Reading a nanobody interface on CutA

The surface this nanobody covers on its target, the divalent-cation tolerance protein CutA from an Acidobacteriota bacterium, is mostly helical. Acidic side chains lie there alongside a tryptophan, a leucine and an arginine. Every structure and outcome below reflects a computed prediction of the interface, and none comes from the bench.

Target sequence: MTDNASDKKIVFTTSGTKEEAEDIAWALVERKLAACVNIVALTSIFRWKNEIESSPEFLLIIKTTAAAFERVRDAIKELNSYEMPECIQLPIEAGSEVYLKWIAESVE

Starting nanobody: QVQLVESGGALVQPGGSLRLSCAASGFLSDAELIRWYRQAPGKEREWVAGMNPRRDRISYEDSVKGRFTISRDDARNTVYLQMNSLKPEDTAVYYCNVYTDRAYWGQGTQVTVSS

A model of the two together, with the target as the first chain:
């Protein structure tokens, strides 16, 4: 066990449409794989096949647990139409105890 | 296990209509999401239309609204995409997708809109 480990996590993924982003968010929360998913419209600038692309997209900020991460990752792969969907996990260094407890209670 | 087979793709002139079918080997009544995607050569798959039966939601990508209609026939275990007023930019391989606790994809059917 590391001193900096947290069993609550933030996971990022990105979808090309609001409708797909909402489908992913609803599925994750309904299946108790996430306590909350925020959806944020953004512009992505990235290199793709040796070209730099600029695209409107939607970022999903997923509040979940370390124990659920692999199931969240697998659900994203199934729900997101991208061949290589973004799926990265960030640690939560600290948070209010009530909020962190709520995350744990909302995820199975 | 669900298998999906799309059919109905064809070569059609601009302004024409096609109806795509997606026959499922499993029960569509278990589906959480029923979706149509399309993919032009060299591009990512693009979401086109979808339904979420539990939330009574049917939605469409902006460029196809008013021209395309998604529907289903539970008795025949089949999903449809009615495509009207077709344009050259609708040219793509069309895939149906069903999500239960996992995603199932068909093999695709080619739609070509060309004069």
């Amino acid at each position: 066990m590391t001193d900096n480990a947290s069993d609550k996590k933030i996971v990022f993924t990105t979808s090309g449409t609001k409708e797909e982003a909402e489908d992913i968010a609803w599925a994750l929360v309904e299946r108790k794989l996430a306590a909350c998913v925020n959806i944020v419209a953004l512009t992505s600038i990235f290199r793709w096949k040796n070209e730099i692309e600029s695209s409107p997209e939607f970022l999903l900020i997923i509040k979940t647990t370390a124990a659920a991460f692999e199931r969240v990752r697998d659900a994203i792969k199934e729900l997101n139409s991208y061949e290589m969907p973004e799926c990265i996990q960030l640690p939560i260094e600290a948070g209010s105890e009530v909020y962190l407890k709520w995350i744990a209670e909302s995820v199975e | 296990q669900v298998q999906l087979v799309e059919s109905g793709g064809a070569l059609v002139q601009p302004g024409g209509s096609l109806r795509l079918s997606c026959a499922a080997s499993g029960f569509l009544s278990d589906a959480e999401l029923i979706r149509w995607y399309r993919q032009a050569p060299g591009k990512e798959r693009e979401w086109v239309a979808g339904m979420n039966p539990r939330r009574d939601r049917i939605s469409y990508e902006d460029s196809v609204k008013g021209r395309f209609t998604i529907s289903r026939d539970d008795a025949r275990n089949t999903v449809y995409l009615q495509m009207n007023s077709l344009k050259p930019e609708d040219t793509a391989v069309y895939y149906c997708n069903v999500y239960t606790d996992r995603a199932y994809w068909g093999q695709g059917t080619q739609v070509t809109v060309s004069s």

Residues are numbered sequentially along each chain, without an antibody numbering scheme. Each trial mutates the running best, initially the starting nanobody, and is compared with it.

Q: What is the binding outcome of L33R, R57T and Y99T?

A: A large predicted reduction. In the starting design, Leu33 in CDR1 rests against target Asp23, and Arg57 in CDR2 forms a salt bridge with it. Tyr99 in CDR3 hydrogen-bonds to target Arg31 and lies against target Glu78 and Leu79. Threonine lacks arginine's charge and tyrosine's reach, but the variant has no reliable placement, and no single mutation can be blamed.

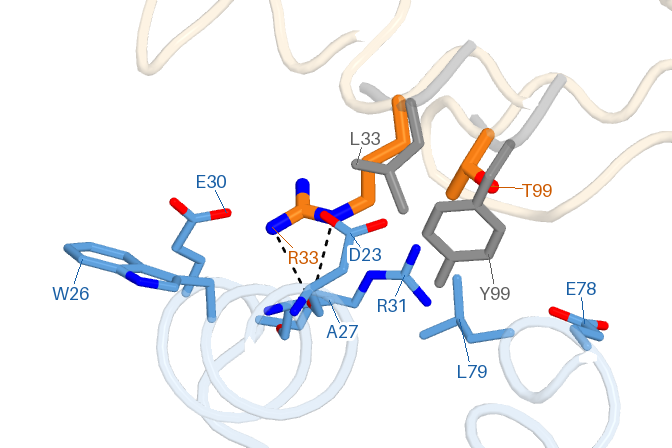
L33R and Y99T near target Asp23, Arg31, Glu78 and Leu79, with old side chains gray, new ones orange and target residues blue. Dashes in these pictures mark polar contacts in a single prediction; the description keeps to bonds found in a majority of the models.

Q: Would dropping R35L from the panel mean missing a better binder?

A: No, predicted binding falls sharply. Arg35 in CDR1 donates a hydrogen bond to the backbone of target Leu79, which a leucine side chain cannot do. The variant finds no dependable pose, suggesting that this long, polar side chain is an anchor.

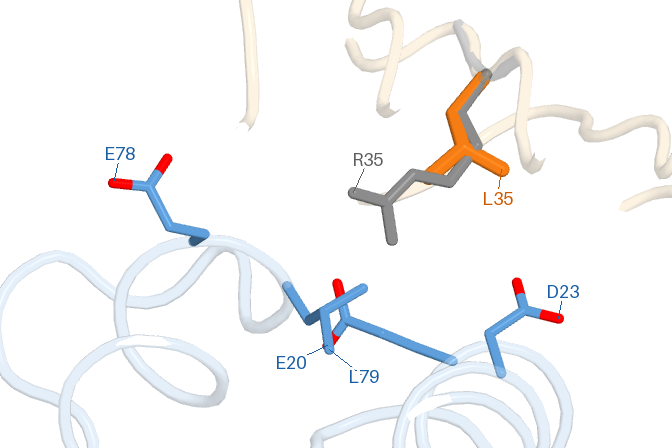
R35L, overlaid on the earlier design's pose, near target Asp23 and Leu79.

Q: Any binding benefit from R54K with D101R?

A: None, the pair is a predicted liability. Arg54 in CDR2 has no lasting target contact, and Asp101 in CDR3 only grazes target Arg31. An arginine at 101 might repel Arg31, though the variant's placement is too uncertain to confirm that.

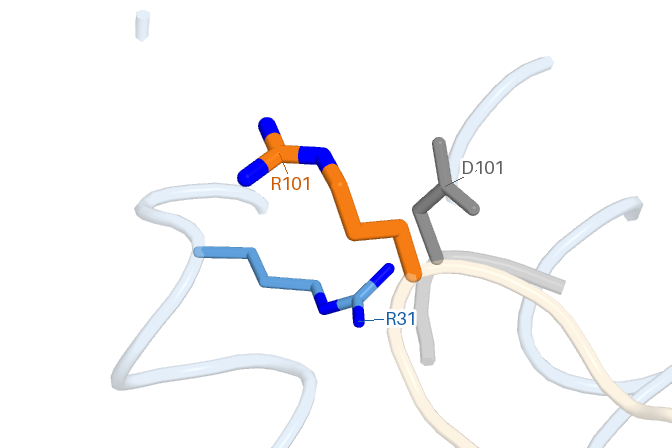
D101R beside target Arg31.

Q: What happens to binding with Y99E, D101F and R102Y?

A: It is predicted to drop steeply. Asp101 and Arg102 merely brush target Arg31 and Glu78, respectively, whereas Tyr99 is well engaged. Glutamate at 99 replaces a ring with a negative charge near target Glu78, a plausible cause, although three CDR3 residues change together and no clear pose emerges.

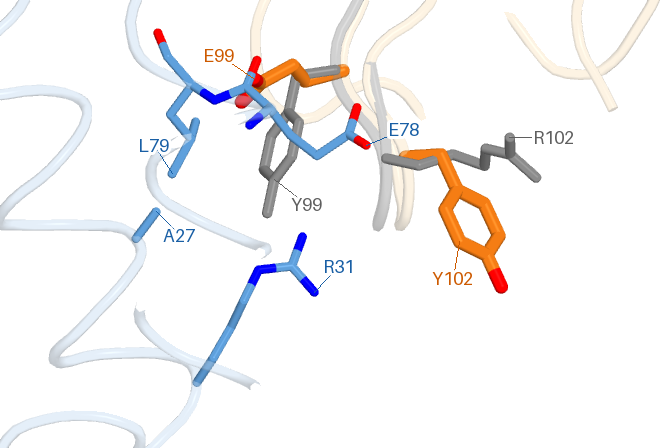
Y99E and R102Y, overlaid on the earlier pose, near target Arg31, Glu78 and Leu79.

Q: If I skip R54K, R55T and S59V, do I miss a better binder?

A: No, computed binding is far weaker. Of these CDR2 residues, Arg55 does the most, lying against target Trp26 and pairing with target Glu30, while Ser59 hardly reaches target Glu19. Threonine may be too short to cover the tryptophan, but with no settled pose the cause stays open.

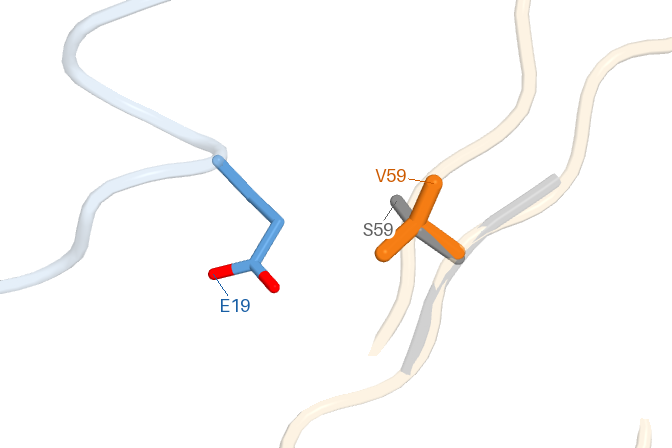
S59V, overlaid on the earlier pose, beside target Glu19.

Q: Is anything gained from L33F, Y99F and T100P?

A: Nothing, and the predicted cost is large. Phenylalanine adds bulk at 33, beside target Asp23. It also removes the hydroxyl at 99, and proline constrains the backbone at 100, both positions that hydrogen-bond to target Arg31. The variant cannot be placed reliably, so any of these could matter.

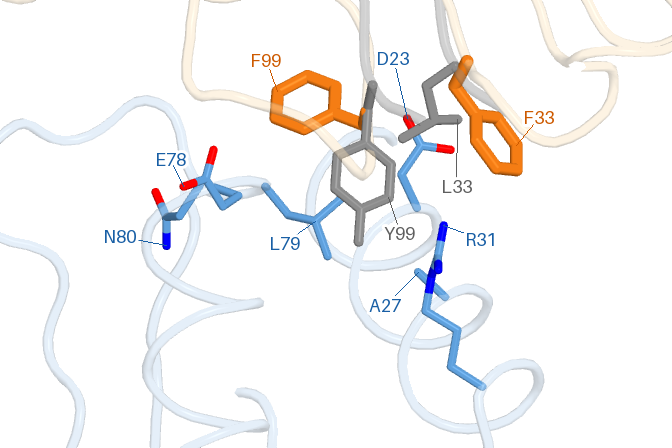
Y99F and L33F, overlaid on the earlier pose, near target Asp23, Arg31 and Leu79.

Q: What is the binding outcome of S59R?

A: A predicted improvement. Where serine only skims target Glu19, arginine hydrogen-bonds to its backbone and forms salt bridges with target Glu22 and Asp23. A long, positive side chain seems well matched to this acidic cluster. Nanobody Arg35 and Trp47 also gain polar contacts with Asp23, and Arg102 settles against target Glu78. This variant becomes the running best.

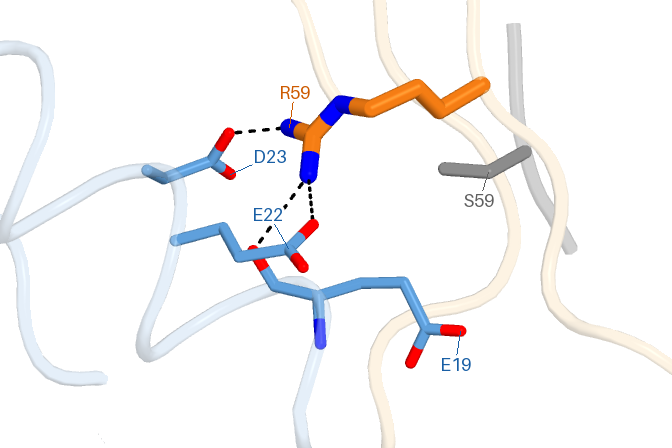
S59R with target Glu19, Glu22 and Asp23.

Q: Would leaving out R102K mean missing a better binder?

A: No, it is expected to bind about the same. Lysine lies against target Glu78 just as arginine does, so either long, positive side chain appears to serve. The running best keeps Arg102.

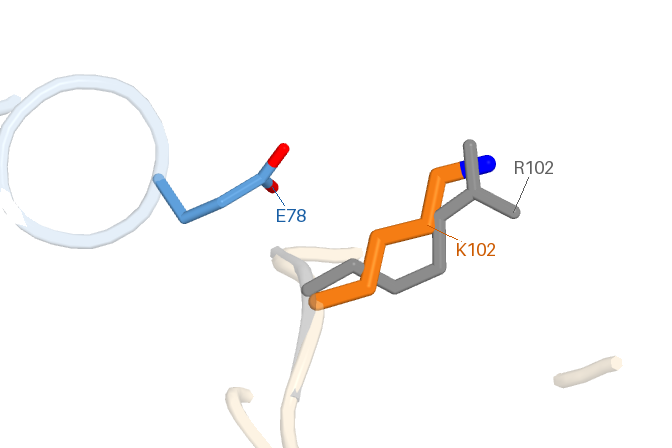
R102K beside target Glu78.

Q: Any binding benefit from E32L with R54K?

A: Yes, a predicted benefit. Glu32 in CDR1 forms a salt bridge with target Arg31 but sits close to the like charge of target Glu30. Leucine nestles against both, probably relieving the repulsion while adding nonpolar contact. Position 54 has no stable contact before or after, which points toward Leu32 without isolating it. Nanobody Tyr99 gains contact with target Ala27, and some other contacts lapse, including the backbone hydrogen bond from Thr100 to target Arg31. Both mutations enter the running best.

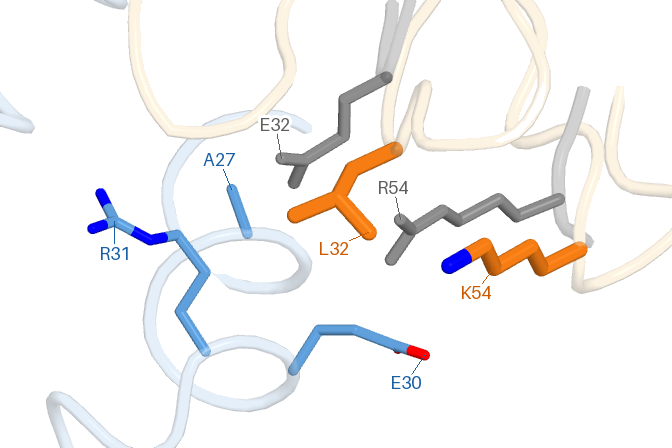
E32L and R54K with target Ala27, Glu30 and Arg31.

Q: How does binding respond to P53L, R55M and D101T?

A: It is predicted to improve. Methionine at 55 gives up arginine's salt bridge with target Glu30 but stays against target Trp26, whose ring suits a flexible, nonpolar partner. Thr101 rests on target Arg31, which aspartate only grazed, and position 53 remains without a consistent contact. Nanobody Leu32 and Leu33 now reach Trp26 too, while Arg57 loses it. Closer nonpolar cover of the ring may explain the gain, but the credit belongs to the set, and all three join the running best.

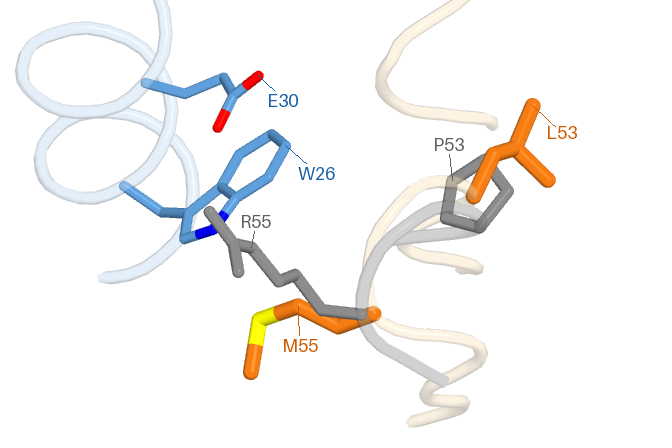
R55M and P53L with target Trp26 and Glu30.

Q: Would cutting L32S with R59L from the panel cost me a better binder?

A: No, modelled binding declines greatly. Ser32 still touches target Trp26 but loses target Arg31. Leu59 stays against target Glu19, yet gives up the backbone hydrogen bond and the salt bridges with target Glu22 and Asp23. Mere contact with the acidic cluster seems a poor substitute for charge pairing, though both mutations may contribute.

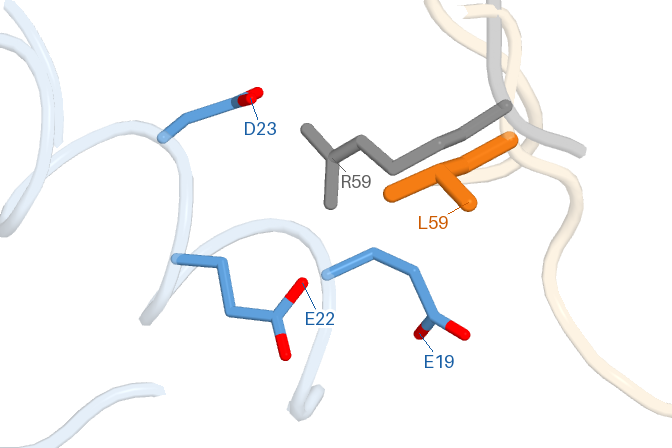
R59L with target Glu19, Glu22 and Asp23.

Q: Does binding benefit from L32H with L33F?

A: No, they are a heavy predicted liability. His32 touches target Glu30 instead of Trp26 and Arg31. Phe33 keeps target Asp23 and reaches Ala27 and Leu79, but also leaves Trp26. Nanobody Tyr99 loses its close fit against target Arg31. The new contacts apparently cannot make up for uncovering the tryptophan and arginine.

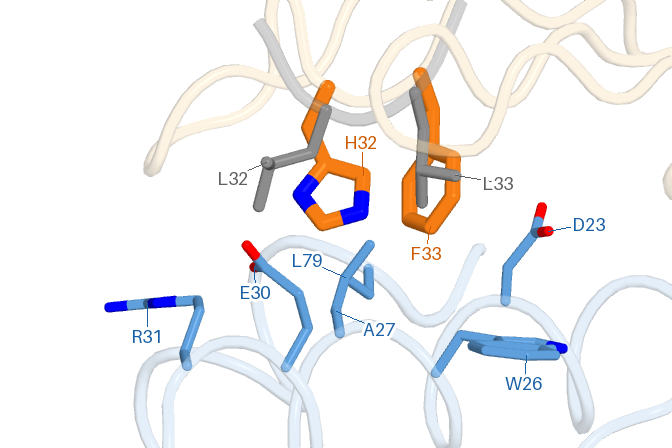
L33F and L32H with target Asp23, Trp26, Glu30, Arg31 and Leu79.

Q: What is the binding outcome of Y99S with A103V?

A: A large predicted loss, with no trustworthy pose. Serine keeps a hydroxyl but is probably too short to span target Arg31, Glu78 and Leu79 as Tyr99 does. Ala103 in CDR3 sits against Glu78 and hydrogen-bonds to it through the backbone, and a branched valine could crowd that approach.

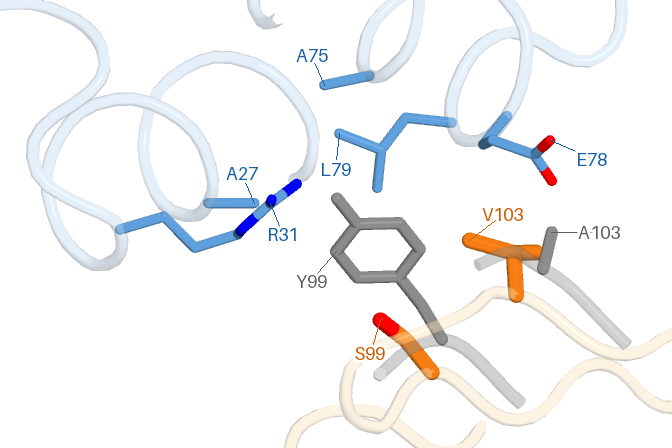
Y99S and A103V, overlaid on the earlier pose, near target Arg31, Glu78 and Leu79.

Q: If I set aside N52K with T101Y, am I missing a better binder?

A: No, predicted binding is much weaker. Lys52 in CDR2 keeps asparagine's contact with target Trp26 and adds a salt bridge to target Asp23, while Tyr101, like threonine, touches target Arg31. However, nanobody Arg59 loses its hydrogen bond to target Glu19, and framework residues Tyr37 and Glu44 lose packing with target Glu20 and Tyr82, respectively. The larger side chains may shift the whole nanobody, outweighing the local gain.

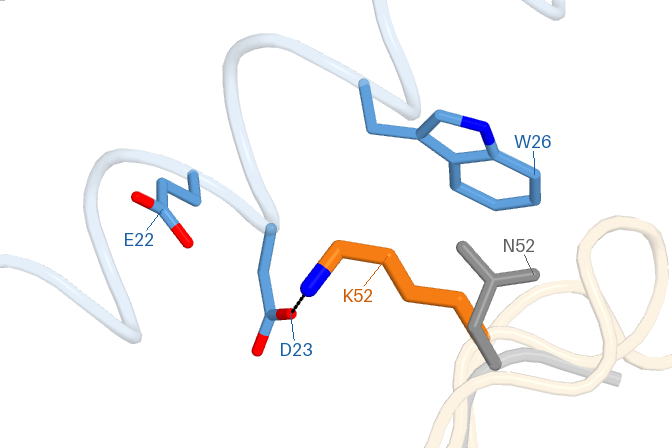
N52K with target Glu22, Asp23 and Trp26.

Q: Any binding benefit from R35Y?

A: None, it carries a severe predicted penalty and leaves the pose unresolved. In the running best, Arg35 links target Asp23 to the backbone of target Leu79. Tyrosine can donate a hydrogen bond, but it is rigid and uncharged. Together with R35L, this suggests that the site needs arginine's charge, reach or both.

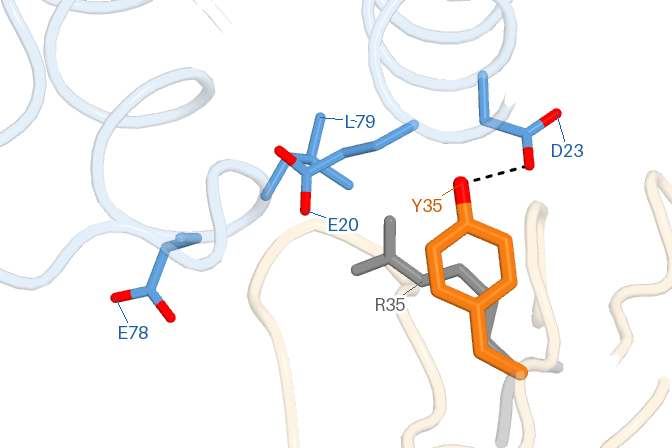
R35Y with target Glu20, Asp23, Glu78 and Leu79.

Q: What do L32M and L33K do to binding?

A: They greatly reduce it in the prediction. Both leucines lie against target Trp26, with Leu32 also touching target Arg31 and Leu33 target Asp23. Lysine might seem a natural partner for Asp23, yet the variant has no convincing pose. Leucine's compact, nonpolar shape may matter more, though the two mutations cannot be separated.

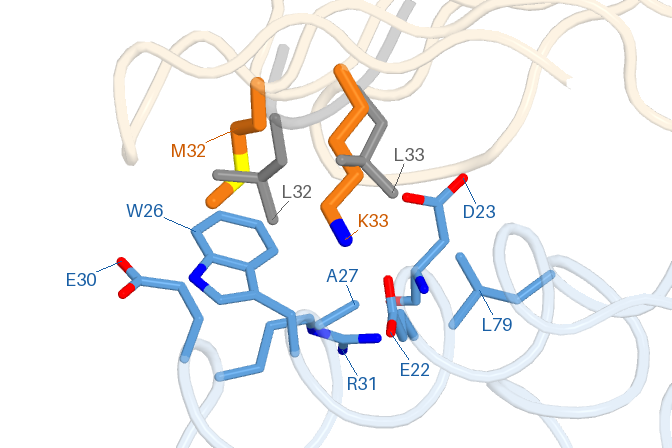
L33K and L32M, overlaid on the earlier pose, near target Asp23, Trp26 and Arg31.

Q: Would dropping N52A, R59K and R102D mean missing a better binder?

A: No, computed binding falls a long way. Ala52 loses contact with target Trp26. Lys59 keeps the salt bridge with target Glu22 but loses the one with Asp23 and the hydrogen bond to Glu19, probably because its single amino group cannot match arginine's broad tip. Asp102 puts a negative charge beside target Glu78. Each is a plausible contributor.

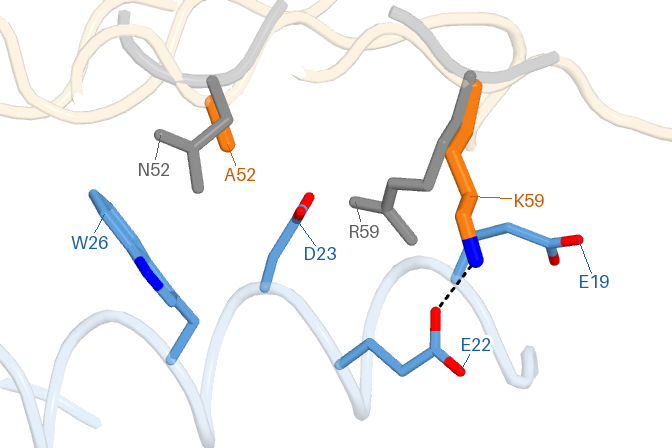
R59K and N52A with target Glu19, Glu22, Asp23 and Trp26.

The overall best design carries E32L, P53L, R54K, R55M, S59R and D101T, and is predicted to bind far better than the start, with a confidently modelled interface.

Final nanobody: QVQLVESGGALVQPGGSLRLSCAASGFLSDALLIRWYRQAPGKEREWVAGMNLKMDRIRYEDSVKGRFTISRDDARNTVYLQMNSLKPEDTAVYYCNVYTTRAYWGQGTQVTVSS

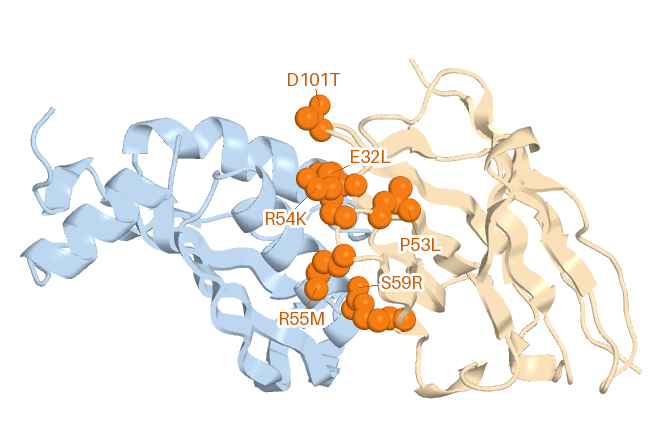
The whole final complex, with the target pale blue, the nanobody pale orange and side chains that differ from the start as orange spheres.

For this target, the predictions favor arginine at nanobody positions 35 and 59, where the evidence comes from single mutations. Arg59 engages target Glu19, Glu22 and Asp23, and Arg35 joins Asp23 to the backbone of target Leu79. Framework Tyr37 and Trp47 support them with hydrogen bonds to target Glu20 and Asp23, respectively.

Around target Trp26, the predictions favor largely nonpolar cover from Leu32, Leu33 and Met55, alongside Asn52. Lys54 also touches the ring in the final model and pairs with target Glu30. In CDR3, they favor Tyr99 across target Arg31, Glu78 and Leu79, flanked by the modest side chains of Thr101 and Ala103, with arginine or lysine at 102. Most of these preferences are less certain, since they rest on mutations made in groups.

The predictions argue against replacing Arg35, Arg59 or Tyr99, placing acidic side chains beside target Glu30 or Glu78, and putting positive or bulkier residues at position 33. An added salt bridge looks worthwhile only when the surrounding contacts survive it.